Tuning a nanobody against a MoaD/ThiS family protein

The starting design is a nanobody that lays all three CDR loops and part of its framework against the target, a MoaD/ThiS family protein from Rhodospirillales.

Target sequence: MASATVKLYASLSDYLPPGTKANAVKVLLPSDEATVEAILAQFNVPMEQCHLVLLNGLFIAPSHRADCTVADGDTVAAWPPVAGG

Starting nanobody: QVQLQESGGGLVQAGGSLRLSCAASGTLAGNHVEGWYRQAPGKERELVASIFVDGETYYADSVKGRFTISRDNAKNTVYLQMNSLKPEDTAVYYCAVEEVDVSDDFRVYEYWGQGTQVTVSS

A model of the two together, with the target as the first chain:
């Protein structure tokens, strides 16, 4: 079973399962064509709240998230728009 | 450290245009996004537009088709061209940068300008 790690930071951590450690959850990949957008959608995160998204530390622009496939062992990290101070 | 300075705000009639500028000093890491936010009286600050490292842009639904974000990398400056302005666009506009340091456990740094007032009269 292929799997990836999803990290959700700041206010996005509210979409993680209760008891999640290190802002990270391992998810099973539903297919070898699973995309960054599809993986994030599993957590019901509003897409406009996924402002900065990295795949294995590399920035993925919003228009590419539906086309960028996630492989076994990949890490997807997402942050919301800054709240300001 | 990055410092941001906005300019270009002012008073304009409905239907008019303004161009905001955000000059940045300092060095940004490779994983960042630059954006414009606004806060109207009595409302929460909201994201208006973003420009990513590869030049891709994002716009809030309320400004799509009217506002255009752009970047001049040589001048280290981000612009917001605001056309067809409406009274509901009246707000303080803030330039901000969100930067992720992958080598520091994905730490996020926020940099904010001091804001520039835009007032749109009917």
């Amino acid at each position: 079973m292929a799997s990836a790690t999803v990290k959700l930071y700041a206010s996005l951590s509210d979409y993680l399962p209760p008891g999640t450690k290190a802002n990270a959850v391992k998810v099973l990949l539903p297919s070898d064509e699973a995309t960054v957008e599809a993986i994030l959608a599993q957590f019901n995160v509003p897409m406009e709240q996924c402002h900065l998204v990295l795949l294995n530390g590399l920035f993925i622009a919003p228009s590419h998230r539906a086309d960028c496939t996630v492989a076994d062992g990949d890490t997807v990290a997402a942050w919301p728009p800054v709240a300001g101070g | 450290q990055v410092q941001l300075q906005e300019s270009g705000g002012g008073l304009v009639q409905a239907g008019g245009s303004l161009r905001l500028s955000c000059a940045a000093s300092g060095t940004l890491a490779g994983n960042h996004v630059e954006g414009w936010y606004r806060q109207a009286p009595g409302k929460e600050r909201e994201l208006v537009a973003s420009i990513f490292v590869d030049g891709e842009t994002y716009y809030a639904d309320s400004v799509k088709g009217r506002f255009t974000i752009s970047r001049d990398n040589a001048k280290n400056t981000v612009y917001l061209q605001m056309n067809s302005l409406k009274p509901e666009d009246t707000a303080v506009y803030y330039c901000a940068v969100e930067e992720v340091d992958v080598s520091d456990d994905f730490r996020v740094y926020e940099y904010w300008g001091q804001g520039t007032q835009v007032t749109v009269s009917s």

Residues are numbered sequentially along each chain, with no antibody scheme. CDR1 sits by target H51, L54 and G57, while CDR2 covers target H51, F59 and A61 to S63. CDR3 lies over the target's hydrophobic L52, L54 and W79, and the framework meets its loop at P81 and V82. All structures here are predicted, and the binding outcomes are computed from them rather than measured. Each trial alters the baseline, the best design so far.

Q: What does V33N in CDR1 do?

A: Predicted affinity is lower. V33 rests against target H51, while the variant cannot be placed reliably. A polar amide may suit this spot poorly.

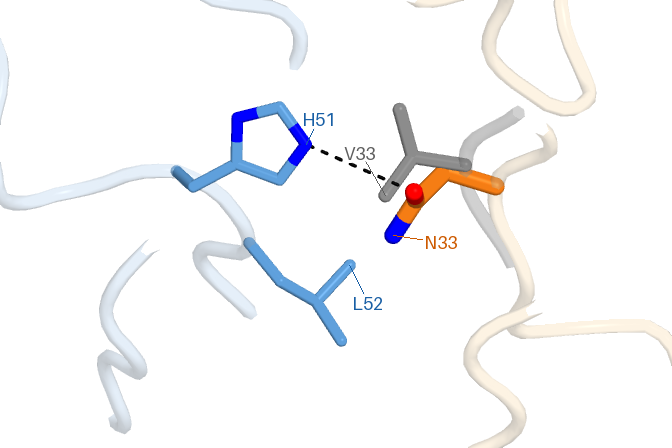
V33N beside target H51 and L52, with the old side chain gray, the new one orange and target residues blue. Here and below, any dashes link polar atoms that lie close in one sampled model; some don't hold up in repeat predictions, and the text doesn't count them.

Q: How does F106L in CDR3 fare?

A: Predicted affinity is about the same, and the baseline stays. Leucine keeps target W79 and trades L54 for Y9, so a smaller hydrophobic group seems an even exchange.

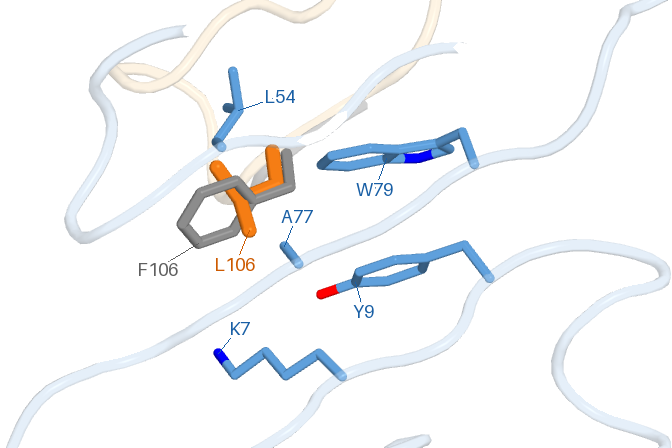
F106L with target Y9, L54 and W79.

Q: What about N31Y and V33Q in CDR1, with F106Q?

A: The trio lowers predicted affinity. In the baseline, N31 hydrogen-bonds to the backbone of target G57, V33 touches target H51, and F106 covers target L54 and W79. The variant has no dependable pose to show which change matters.

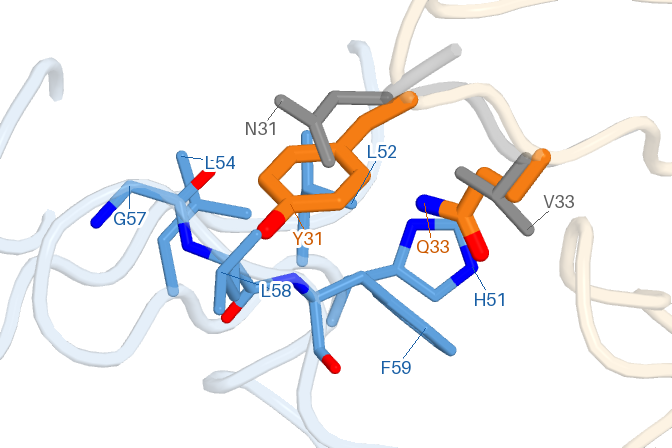
N31Y and V33Q laid onto the earlier pose, near target H51, L54 and G57.

Q: Suppose N31D comes with Y58H in CDR2 and A96R in CDR3?

A: Modelled affinity falls, and the binding position is uncertain. Binder Y58 and A96 only graze target E48 and V82, respectively. A charge at the backbone-bonding position 31 could be costly, but so could the bulky arginine.

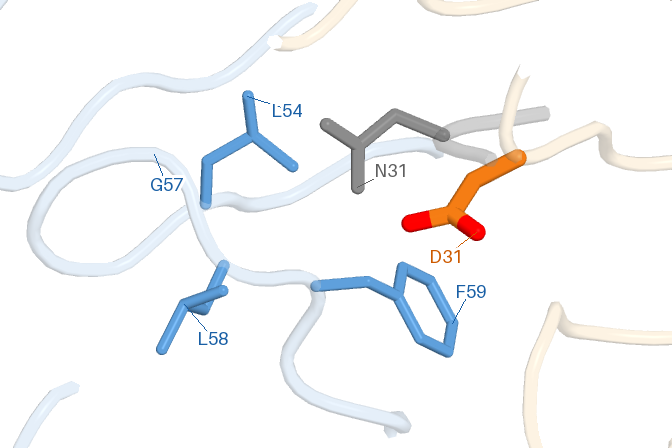
N31D laid onto the earlier pose, near target L54, G57 and F59.

Q: Does V102I in CDR3 matter?

A: Predicted affinity hardly moves, so valine stays. Both side chains lean on target G57, and the extra carbon finds no new partner.

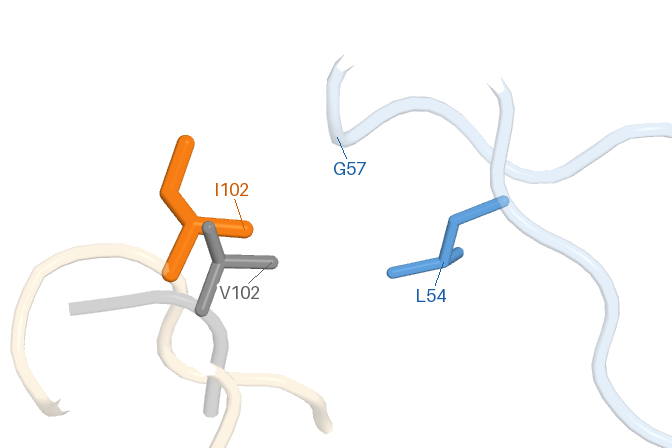
V102I beside target L54 and G57.

Q: And Y58F in CDR2?

A: Computed affinity is essentially unchanged, and tyrosine remains. It only brushes target E48, and phenylalanine makes no lasting contact, suggesting the hydroxyl contributes little.

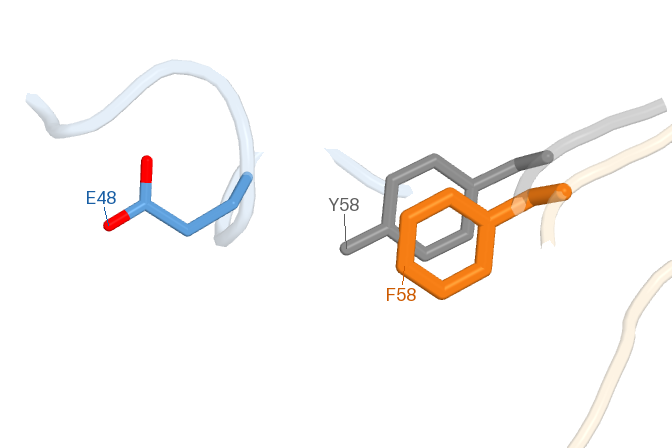
Y58F near target E48.

Q: What happens with F52Y and V53P in CDR2, plus F106Y?

A: Predicted affinity is far higher, and this becomes the baseline. Binder Y52 gains a hydrogen bond to the backbone of target H51, keeping P62 but leaving F59. Binder P53 touches target F59 as valine did. Y106 retains target L54 and W79 and adds K7, Y9 and A77. Tyrosine plausibly suits both sites by adding a polar tip to an aromatic ring, though no substitution is isolated.

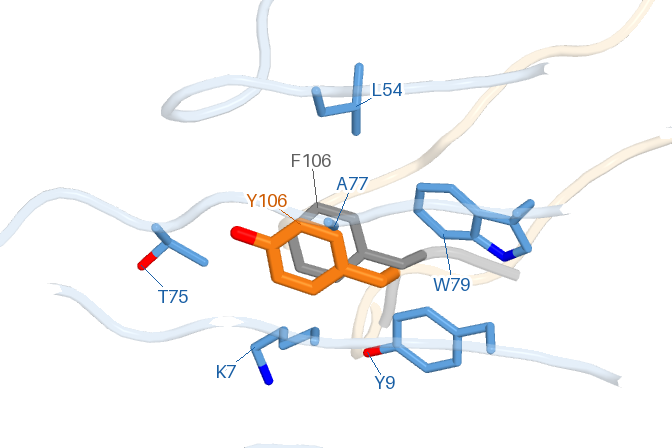
F106Y among target K7, Y9, L54, A77 and W79.

Q: What follows from D54T and Y58D in CDR2, with E98A and Y106W in CDR3?

A: Predicted affinity is far lower. Binder positions 54 and 98 lose hydrogen bonds to target H64 and H51, respectively, and position 58 loses a faint touch on target P62. Tryptophan keeps tyrosine's partners and adds target T75, so wider contact at one site does not ensure a better design.

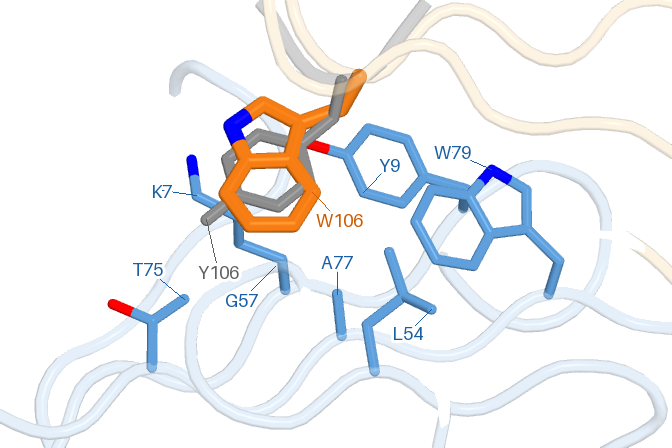
Y106W among target K7, Y9, T75 and W79.

Q: How do Y52G, D54E and Y58K, all in CDR2, turn out?

A: Expected affinity drops sharply, and no trustworthy pose emerges. Glycine removes the side chain that bonds to target H51 and covers A61 and P62. That is a likely cause, although the bond from binder D54 to target H64 may suffer too.

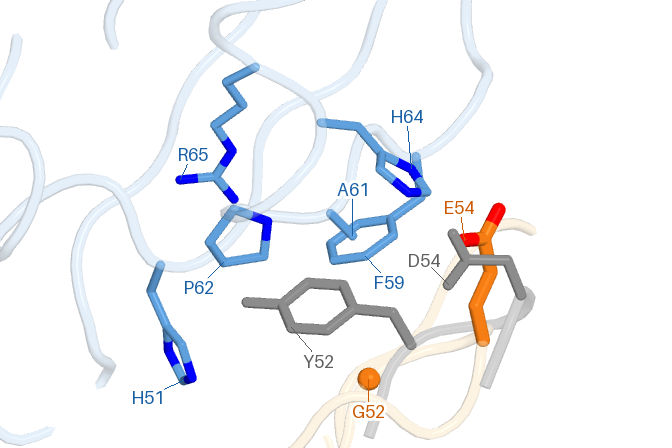
Y52G and D54E near target H51, P62 and H64.

Q: What of A29L and G30I in CDR1, D54N in CDR2 and V108A in CDR3?

A: Predicted affinity is higher, and all four are carried forward. I30 reaches target L58, where glycine had no steady partner. Binder N54 rests on target F59 instead of bonding to H64, A108 still touches target W79, and position 29 still has no stable contact. Binder N31 also gains a bond to the backbone of target F59. The added hydrophobic contact may help, but credit belongs to the set.

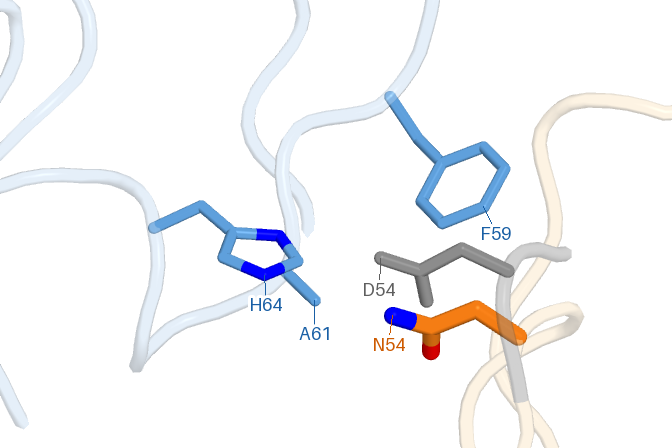
D54N beside target F59, A61 and H64.

Q: What does E98L in CDR3 do alone?

A: It raises predicted affinity and joins the baseline. By now glutamate touches only target V82, without its earlier bond to H51. Leucine reaches target L52, W79 and V82, and probably suits these nonpolar surroundings better than an unpaired charge.

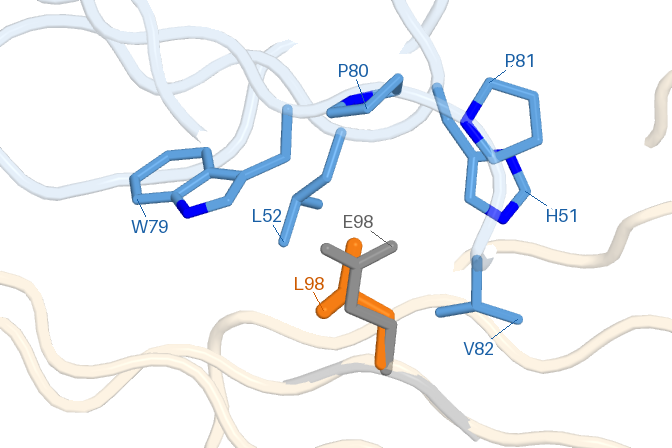
E98L among target L52, W79 and V82.

Q: What if I30R, Y52F and Y106G change one residue in each loop?

A: Modelled affinity is much lower. R30 loses target L58, and binder F52 lacks the hydroxyl to bond to target H51. G106 gives up a broad patch and merely skims target W79. Each loss could contribute.

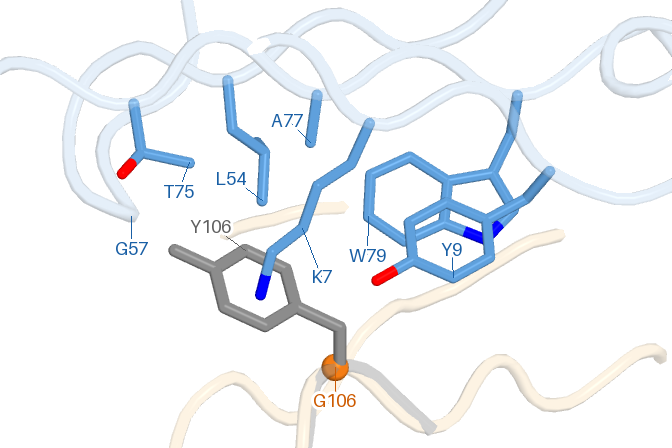
Y106G with target K7, Y9, L54 and W79.

Q: How does P53H in CDR2 fare with V100I, Y106K and A108L in CDR3?

A: Predicted affinity falls steeply. In the baseline, P53 meets target F59 and all three CDR3 residues meet target W79. Crowding or the lost ring could be responsible, but the variant's placement is too uncertain to tell.

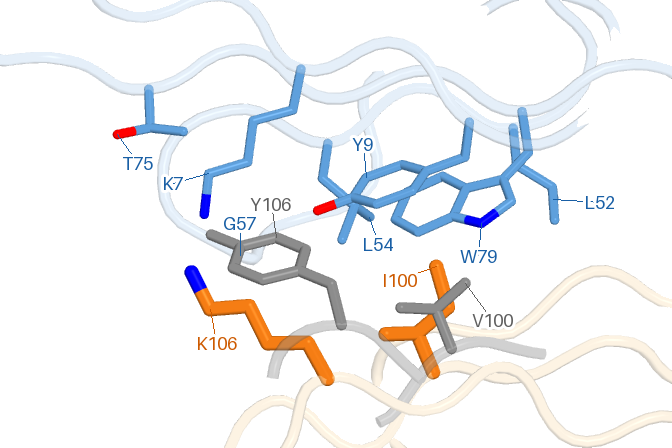
Y106K and V100I near target K7, L52, L54 and W79.

Q: What comes of N31S in CDR1, with V100I and E110S in CDR3?

A: The result is far lower predicted affinity. I100 keeps target L52, L54 and W79, and S110 keeps target V82. S31, however, loses target L54 and the backbone bonds to G57 and F59. Serine may be too short to stand in for asparagine.

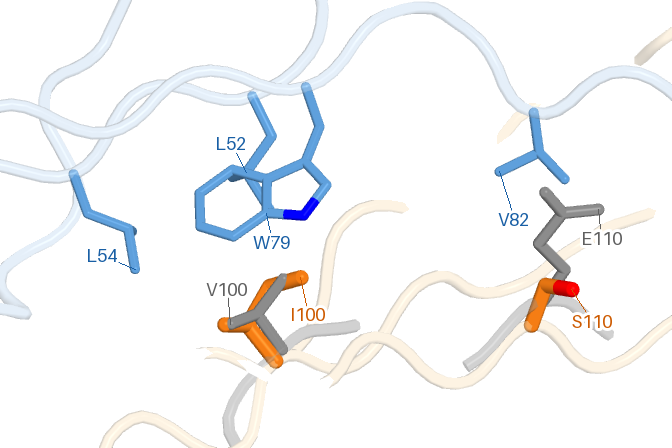
V100I and E110S with target L52, L54, W79 and V82.

Q: And Y52G, N54R and E56T in CDR2, together with V100I?

A: Computed affinity is much lower. G52 loses target H51 and P62, R54 only grazes target F59 and H64, T56 drops the hydrogen bonds to target S63, and I100 leaves target L54. A new salt bridge from binder D105 to target K7 apparently cannot compensate.

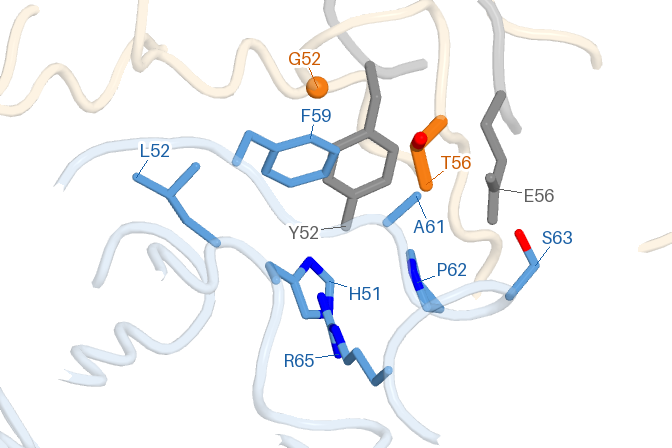
E56T and Y52G near target H51, P62 and S63.

Q: What does V33Q in CDR1 do by itself?

A: It lowers predicted affinity greatly. Glutamine gains a hydrogen bond to target H51 but loses valine's contact with target L52, and binder Y37 loses its own bond to H51. As with V33N, the site appears to prefer a small nonpolar residue.

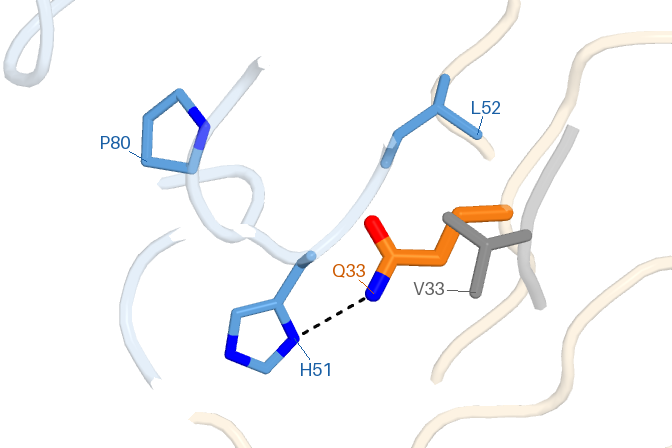
V33Q beside target H51, L52 and P80.

Q: What about P53G, N54D and Y58S in CDR2, with E110D in CDR3?

A: Predicted affinity holds about level, and the baseline stays. G53 has only slight contact with target F59, but binder D54 still rests there, and D110 keeps target V82. Binder position 58 had little contact to lose. These positions seem tolerant, at least in this combination.

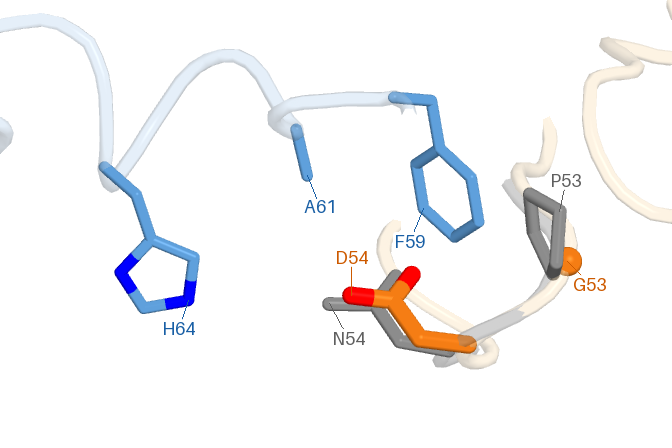
N54D and P53G beside target F59, A61 and H64.

Q: How do V33L, Y52R and Y106F, one in each loop, work together?

A: Predicted affinity ends up far lower. L33 loses target L52, and F106 loses target K7. Binder R52 keeps the backbone bond to target H51 but sits near target R65, where like charges may repel. Binder N31 and Y37 also lose bonds to target F59 and H51, respectively.

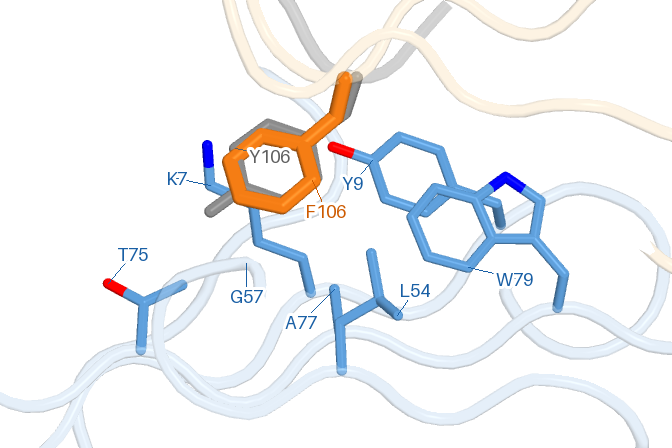
Y106F among target K7, Y9, L54, A77 and W79.

The best design overall is the baseline reached with E98L. It carries A29L, G30I, F52Y, V53P, D54N, E98L, F106Y and V108A. Its predicted affinity is far higher than the starting design's, and its interface is modelled with confidence.

Final nanobody: QVQLQESGGGLVQAGGSLRLSCAASGTLLINHVEGWYRQAPGKERELVASIYPNGETYYADSVKGRFTISRDNAKNTVYLQMNSLKPEDTAVYYCAVLEVDVSDDYRAYEYWGQGTQVTVSS

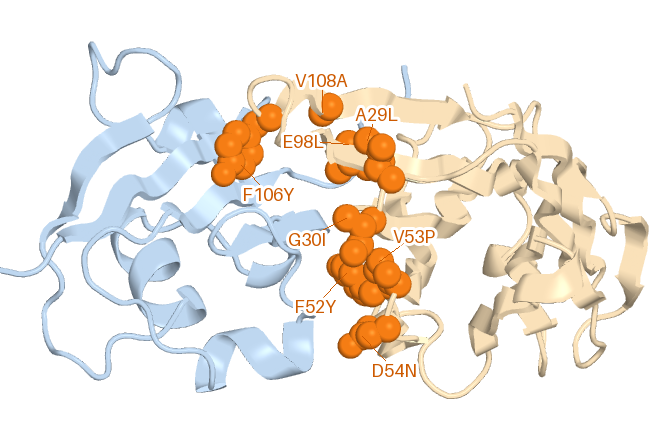
The final complex, with the target pale blue, the binder pale orange and side chains that differ from the start as orange spheres.

The predictions favor hydrophobic cover over target L52, L54, W79 and V82, supplied by binder L98 and V100, with Y106 extending to target K7 and Y9. Of the gains, only that from L98 is shown in isolation. They also favor a compact valine at binder position 33 and, less certainly, isoleucine at 30. The best models keep hydrogen bonds from binder N31 to target G57 and F59, binder Y52 to target H51, binder E56 to target S63, and framework Y37 to target H51 and V82.

Binder positions 53, 54, 58, 102 and 110 allow some variation. The predictions argue against polar amides at 33 and, on the evidence of combined substitutions, against replacing N31, shortening E56, putting glycine or arginine at 52, or putting glycine or a flexible polar side chain at 106.